The surface this nanobody covers on BrxC, a monothiol bacilliredoxin from Bacillus subtilis, combines helices carrying aromatic and charged side chains with a stretch of strand and nearby loops. Every structure and binding effect described here is a computed prediction, not a measurement.

Target: MAKQLIQSEEEFKRIAEQEGVFVFLKHSTTCPISQAAFHEFDAFANQHEDVPAYYLQVQEARPLSNFIAETYGVKHESPQIFIIQNGEVKWHTSHSQITEAAIEQHLS

Starting binder: QLQLVESGGGLVQAGGSMRLSCAASRNIYNYYVGWHRQAPGKQRELVAKIEDGSTYYADSVKGRFTISRDNTKNTVYLQMNSLKVEDTAVYYCAAREGRFSPHYWGQGTQVTVSS

Predicted complex (target, then binder):
């Protein structure tokens, strides 16, 4: 599976306890900018199956979205993408800056 | 409420050494503690941390930086050796009660490495 939807804090904590790096997208299904970002994220996930890729749908998972902002001290945006490595945010960006190339650039 | 105060920053020539200190307002023995840095125009990044007795270092500083703590003084240290111009940044001390707890942050201390 190239990408996986998660909906709860419990699911997020389980994936965030793993060692290594993963990518995480906050997606708003009703927003054209977020639809474009989701396309870029999906392209990344399909090209990089060795990198775990997860997303949430903000309207369906607002408590999780808030938990992430509080946990990492990063202001909520939608769409918003994170690269998380060893329990800390390695990189994040939002809106039209979310591209496959940008994600690839900040993985290493 | 935990307060963290960094000190020890300043100007240093490339190849030099510097030690940063982070004084905590109370005992932080059971906290996950670390150092982060933010270079101009870049996002803040983890440099080193102590978590459950284990240490972690970013690849860019491995072998040059050492994190340590003295629980009798409630102080966390970052020893920085073989400094490079690329190490120029504001350095922040951070502590959290657990992996999913928010960080407490210090105010930051500037480290400037000149060639």
């Amino acid at each position: 599976m190239a990408k996986q939807l998660i909906q709860s804090e419990e699911e997020f904590k389980r994936i965030a306890e793993q060692e290594g790096v993963f990518v995480f997208l906050k997606h708003s299904t009703t927003c054209p900018i977020s639809q474009a970002a989701f396309h870029e994220f999906d392209a990344f996930a399909n090209q990089h199956e060795d990198v775990p890729a997860y997303y949430l749908q903000v309207q369906e998972a607002r408590p999780l979205s808030n938990f992430i902002a509080e946990t990492y001290g990063v202001k909520h945006e939608s769409p918003q993408i994170f690269i998380i490595q060893n329990g800390e945010v390695k990189w994040h960006t939002s809106h039209s800056q979310i591209t496959e190339a940008a994600i690839e650039q900040h993985l290493s | 409420q935990l307060q963290l105060v960094e000190s020890g920053g300043g100007l240093v020539q490339a190849g030099g050494s510097m030690r940063l200190s982070c004084a905590a307002s109370r005992n932080i023995y059971n906290y996950y503690v670390g150092w982060h840095r933010q270079a101009p125009g870049k996002q803040r990044e983890l440099v080193a941390k102590i978590e459950d007795g284990s240490t972690y270092y970013a690849d860019s500083v491995k072998g040059r930086f050492t994190i340590s703590r003295d629980n009798t003084k409630n102080t966390v240290y970052l020893q920085m050796n073989s400094l490079k111009v690329e190490d120029t940044a504001v350095y922040y001390c951070a502590a959290r009660e657990g992996r999913f707890s928010p960080h407490y942050w210090g105010q930051g201390t500037q480290v400037t490495v000149s060639s």

Numbering runs sequentially along each chain, without an antibody scheme. At the start, the binder's CDR3 rests F100 against target K13, A16, E17 and F67, while its R96 and H103 both engage target E88. Each trial is compared with the reference, the best design so far.

## Trial 1: G98S+H103A

Is the G98S+H103A variant predicted to bind more strongly than the start? Yes, it appears to, and it becomes the reference. In CDR3, position 98 has no steady target contact as either glycine or serine, and alanine gives up H103's hydrogen bond to target E88. Meanwhile, binder F100 gains packing and a backbone hydrogen bond with target T71. Serine may steady the loop, but this trial cannot separate the two mutations.

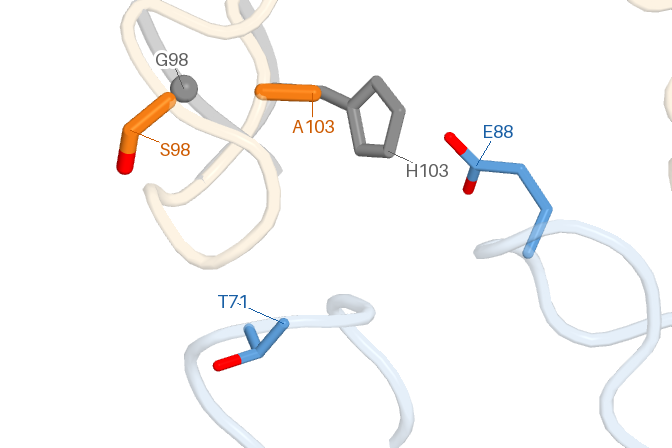
G98S+H103A near target T71 and E88, with old side chains gray, new ones orange and target residues blue. Each close-up shows one of several predicted models, with close polar atoms joined by dashes; a bond that most other predictions lack is treated as absent in the text.

## Trial 2: S98G+F100Y

Does S98G+F100Y give the target a stronger partner than the reference? No, a far weaker one is predicted. The reference holds F100 against the target's helices, whereas the variant has no reliable placement. Glycine adds flexibility to CDR3 and tyrosine adds a hydroxyl, but the contacts cannot show which matters.

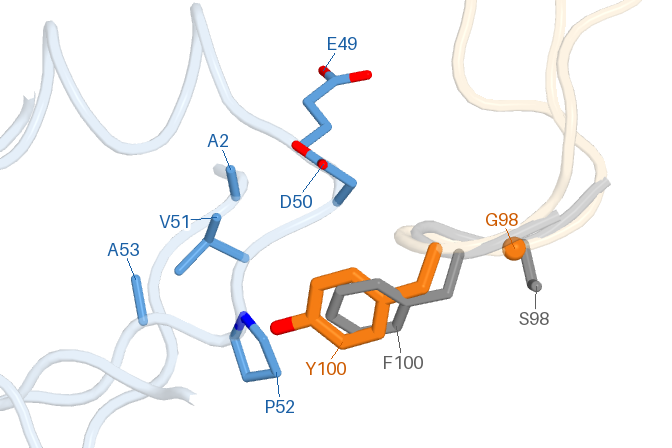
S98G+F100Y with target E49, D50, V51 and P52, the reference overlaid on the variant's pose.

## Trial 3: Y56F+P102H

Does Y56F+P102H help or hurt? It hurts predicted binding badly. In the reference, Y56 of CDR2 lies against target N86, and P102 of CDR3 grazes target E70 and T71. The variant cannot be placed with confidence. Losing either the tyrosine hydroxyl or proline's backbone restraint could be responsible.

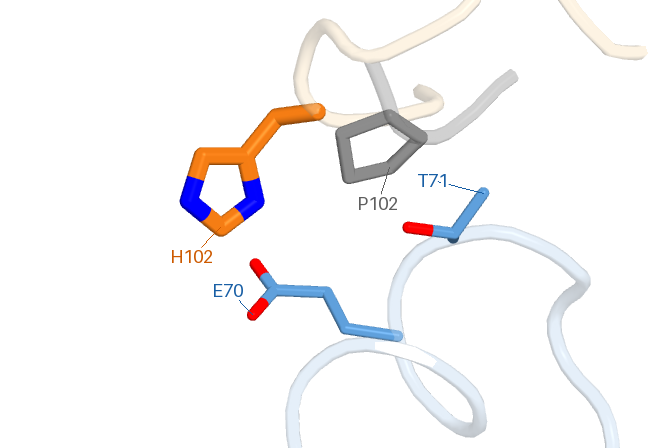
P102H beside target E70 and T71.

## Trial 4: Y56K+F100Q

Is Y56K+F100Q better, worse or tied with the reference? Far worse, by prediction. Lysine brings a positive charge to the position beside target N86, and glutamine removes the ring that met the helices. No dependable pose remains to help divide the blame.

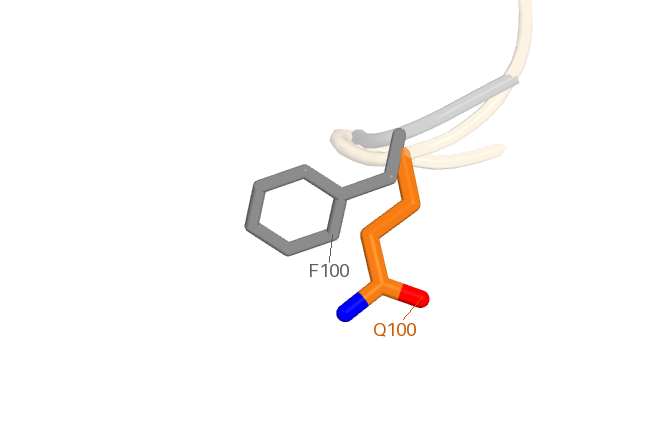
F100Q, with the reference overlaid on the variant's pose.

## Trial 5: Y56L+S101T

Would Y56L+S101T be a stronger or a weaker candidate for binding? Much weaker, the prediction suggests. Leucine replaces the aromatic ring against target N86, while threonine adds a branch at a CDR3 position that only brushes target T71. Either might disturb the fit, but the variant's placement is too uncertain to tell.

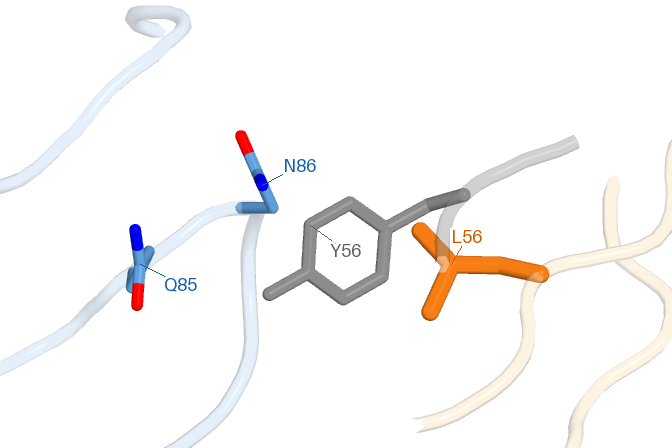
Y56L beside target Q85 and N86.

## Trial 6: F100Q

Does F100Q alone make the association less stable? Yes, the modelled association is far less stable. Binder F100 lies against target K13, A16, E17, F67 and T71, and with glutamine there is no convincing pose. A flexible, polar amide is probably a poor substitute for a broad ring against target F67 and the neighboring carbon surfaces. This mutation could by itself account for trial 4.

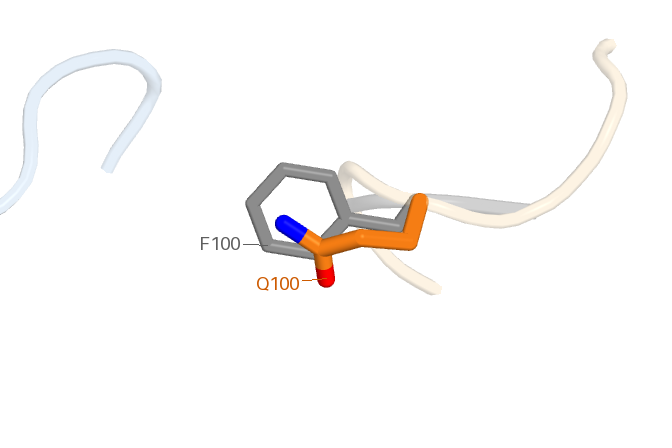
F100Q alone, with the reference superimposed on the variant's pose.

## Trial 7: R96Y+F100H

Is R96Y+F100H predicted to bind more strongly? No, it appears to bind far more weakly. In the reference, R96 of CDR3 forms a salt bridge with target E88 and a hydrogen bond to the backbone of target T71. Tyrosine lacks that charge, and histidine at 100 offers a smaller, more polar ring. Both are plausible costs, though no trustworthy pose distinguishes them.

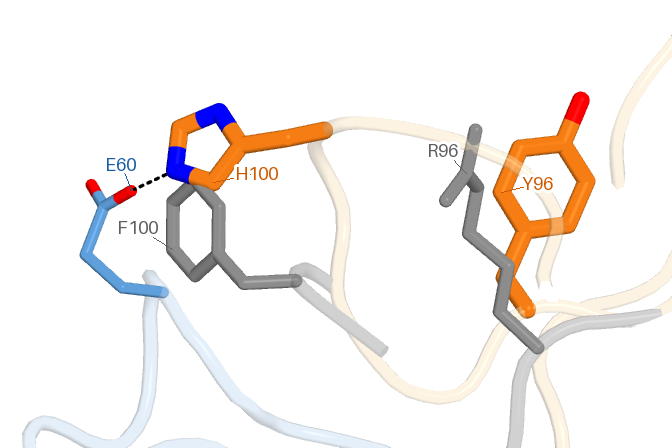
R96Y+F100H with target E60, the reference overlaid on the variant's pose.

## Trial 8: F100Y+A103L

Does the target get a stronger partner from F100Y+A103L? No, a much weaker one is expected. Binder A103 has no steady target contact to lose, so leucine's bulk might disturb CDR3 itself, or the added hydroxyl might interfere at the helices. The variant's uncertain placement leaves this open.

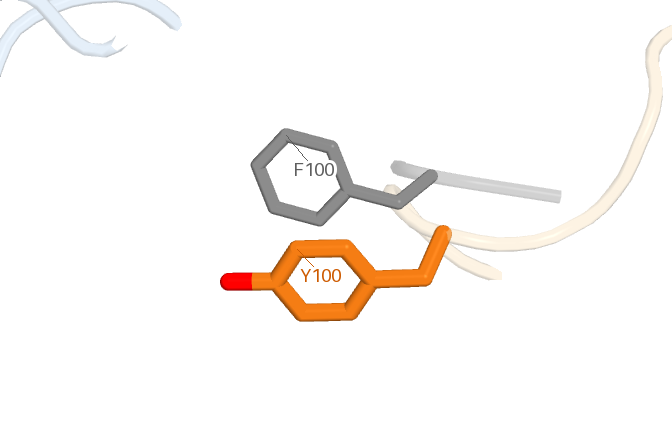
F100Y, with the reference superimposed on the variant's pose.

## Trial 9: Y56E+F100Y

Does Y56E+F100Y help or hurt? It hurts computed binding severely, and the design from trial 1 remains the reference. The mutations alter two contact points, one against target N86 and one against the helices. With no reliable pose, the contacts do not explain the loss.

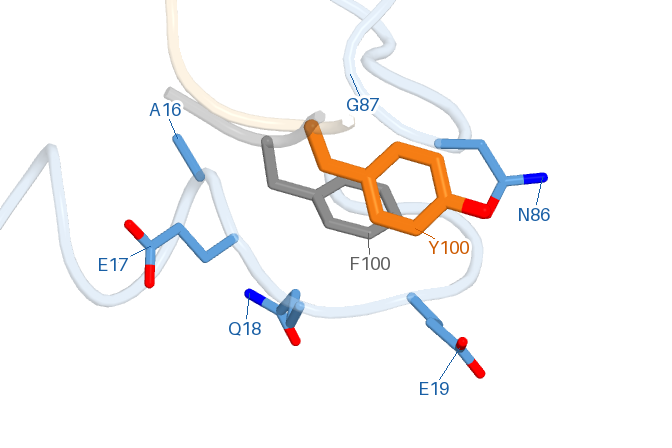
F100Y with target A16 to E19, N86 and G87, the reference overlaid on the variant's pose.

## Trial 10: F100Y

Does F100Y alone rate as better, worse or a tie? Better in predicted binding, and it is carried forward. Tyrosine keeps the packing against target K13, A16, E17 and F67 and the backbone hydrogen bond to T71, though it no longer packs against T71. Its binder neighbor R99 gains contact with target A16, a hydrogen bond to the Q18 backbone and a salt bridge with E19. The benefit may therefore come from a shift in the loop.

The variants of trials 2, 8 and 9 each differ from this design by one mutation. In this setting, S98G, A103L and Y56E are thus each predicted to be very costly.

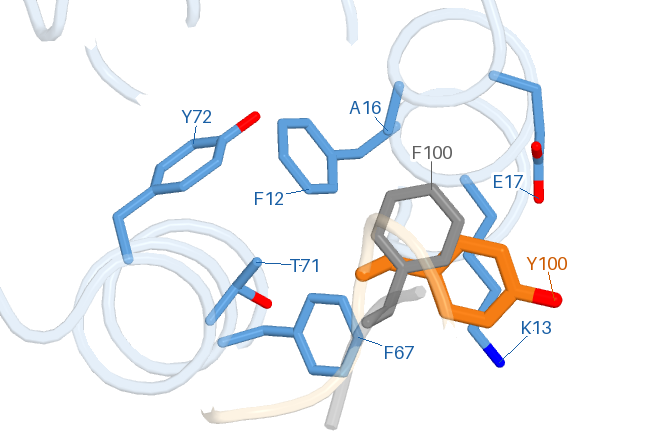
F100Y among target F12, K13, A16, E17, F67, T71 and Y72.

## Trial 11: Y29D+S98R

Would Y29D+S98R make a stronger or a weaker candidate? Far weaker, it seems from the prediction. Neither Y29 in CDR1 nor S98 in CDR3 touches the target steadily, yet the variant has no dependable placement. An indirect effect on loop shape is possible.

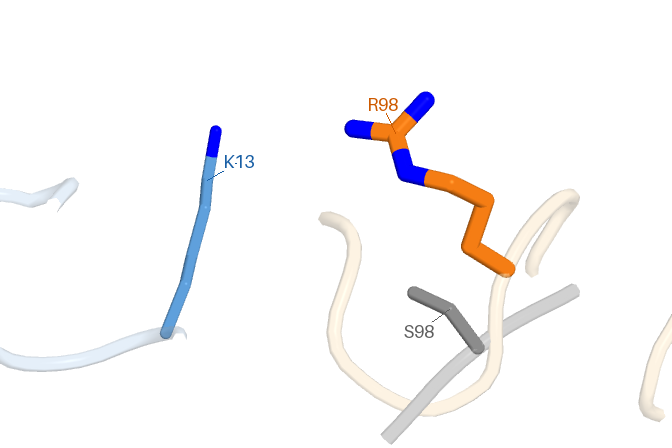
S98R with target K13.

## Trial 12: S98R

Does S98R alone destabilize the association? Yes, predicted stability falls sharply, so Y29D is not needed to explain trial 11. Serine has no steady target contact to lose, and the variant's pose is uncertain. Since glycine and arginine both fare poorly here alongside Y100, the loop may need a residue that is small but less flexible than glycine.

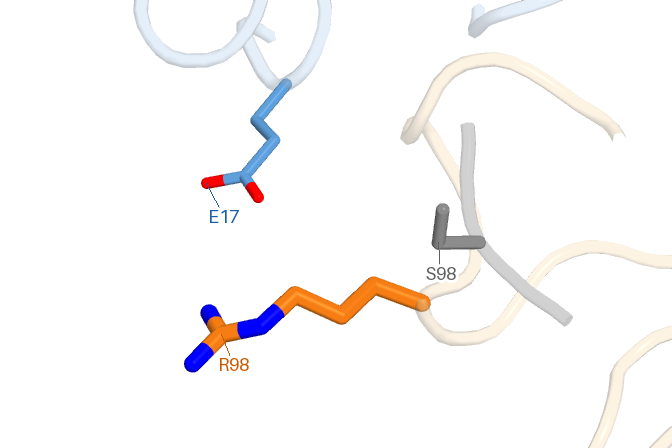
S98R with target E17.

## Trial 13: G53D+A103L

Is G53D+A103L expected to bind more strongly? No, it appears far weaker. In the reference, G53 of CDR2 makes no steady target contact and A103 only skims target T71. The variant cannot be placed reliably. Leucine at 103 is already costly without G53D, so the aspartate's own effect remains unknown.

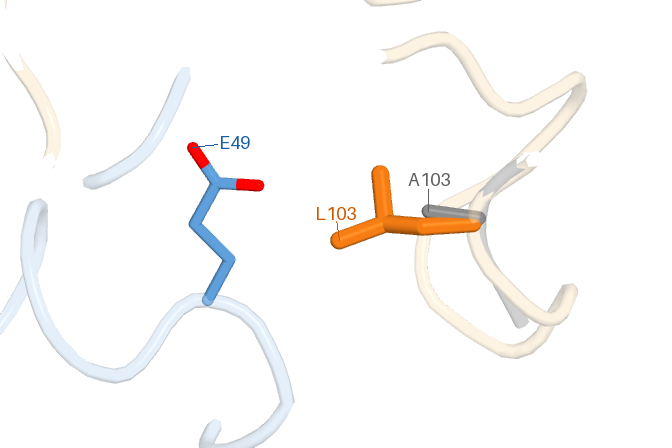
A103L with target E49, the reference overlaid on the variant's pose.

## Trial 14: Y56Q+Y100W

Does Y56Q+Y100W offer the target a stronger partner? No, a far weaker one, as modelled. Glutamine still rests against target N86. Tryptophan keeps the helical packing, adds target T71 and hydrogen bonds to E17, but loses the backbone hydrogen bond to T71.

Elsewhere, binder K49 gains packing against target E88, but binder R96 loses its salt bridge to that residue and binder H36 its packing there. Binder R99 also leaves target A16. The larger ring may displace CDR3, although Y56Q could contribute.

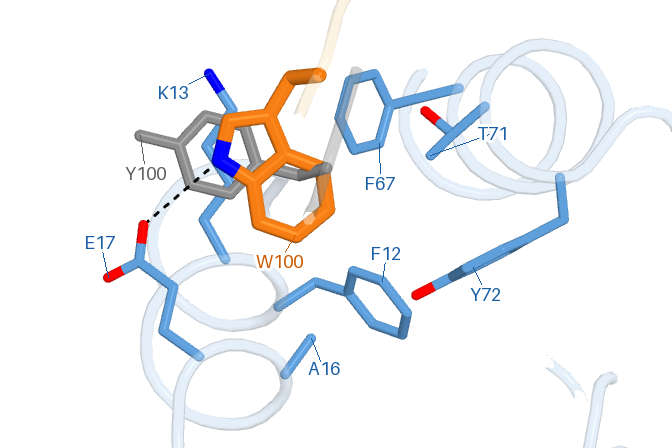
Y100W among target F12, K13, A16, E17, F67, T71 and Y72.

## Trial 15: Y56E+A103H

Does Y56E+A103H help or hurt? It helps predicted binding, and both mutations are kept. Glutamate retains the packing against target N86 and adds a hydrogen bond, a natural pairing of carboxylate and amide. The restored H103 only grazes target E88. Binder K49 gains packing against E88, while binder R96 and R99 gain hydrogen bonds to the backbones of target G87 and N86, respectively. In exchange, the binder loses H36's packing against target E88, R96's bond to T71 and Y100's contact with A16.

This design differs from the far weaker prediction of trial 9 only in having histidine instead of alanine at 103. E56 therefore seems to depend on H103, for reasons that histidine's light contact does not explain.

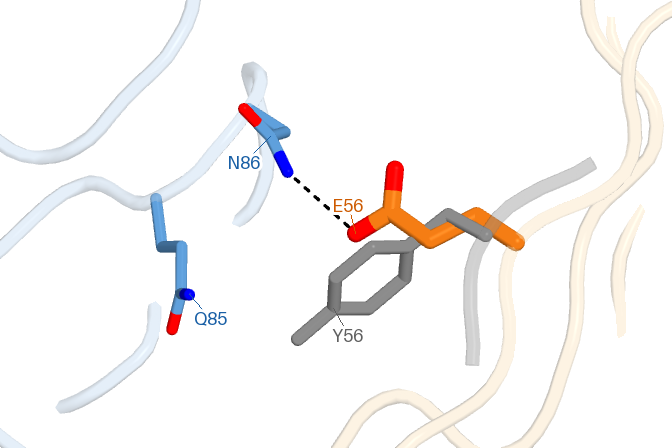
Y56E beside target Q85 and N86.

## The resulting design

The best design overall is that of trial 15, which carries G98S+Y56E+F100Y relative to the start. It is predicted to bind far better than the start, with a confidently modelled interface.

Final binder: QLQLVESGGGLVQAGGSMRLSCAASRNIYNYYVGWHRQAPGKQRELVAKIEDGSTEYADSVKGRFTISRDNTKNTVYLQMNSLKVEDTAVYYCAARESRYSPHYWGQGTQVTVSS

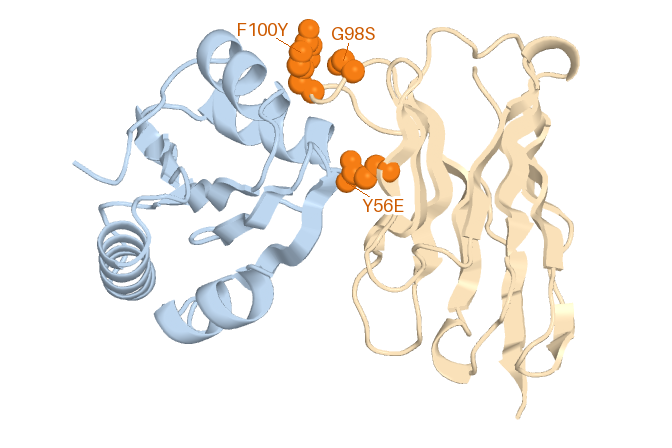
The whole final complex, with the target pale blue, the binder pale orange and side chains that differ from the start as orange spheres.

## What does this target want from a binder?

The predictions favor an aromatic ring at binder position 100 against target K13, E17 and F67, with tyrosine ahead of phenylalanine. Positive side chains meet the target's acids: binder K49 and R96 pair with E88, and binder R99 with E19, though none is varied alone. Glutamate at binder 56 suits target N86 when histidine occupies 103. Binder Q43, L46 and P102 complete the interface at target H92, E88 and E70, respectively.

The predictions also favor serine at binder 98, despite its lack of steady contact. They disfavor glycine or arginine there, glutamine at 100, leucine at 103, and E56 paired with A103. Histidine and tryptophan at 100 also look unpromising, but each appears only alongside another mutation.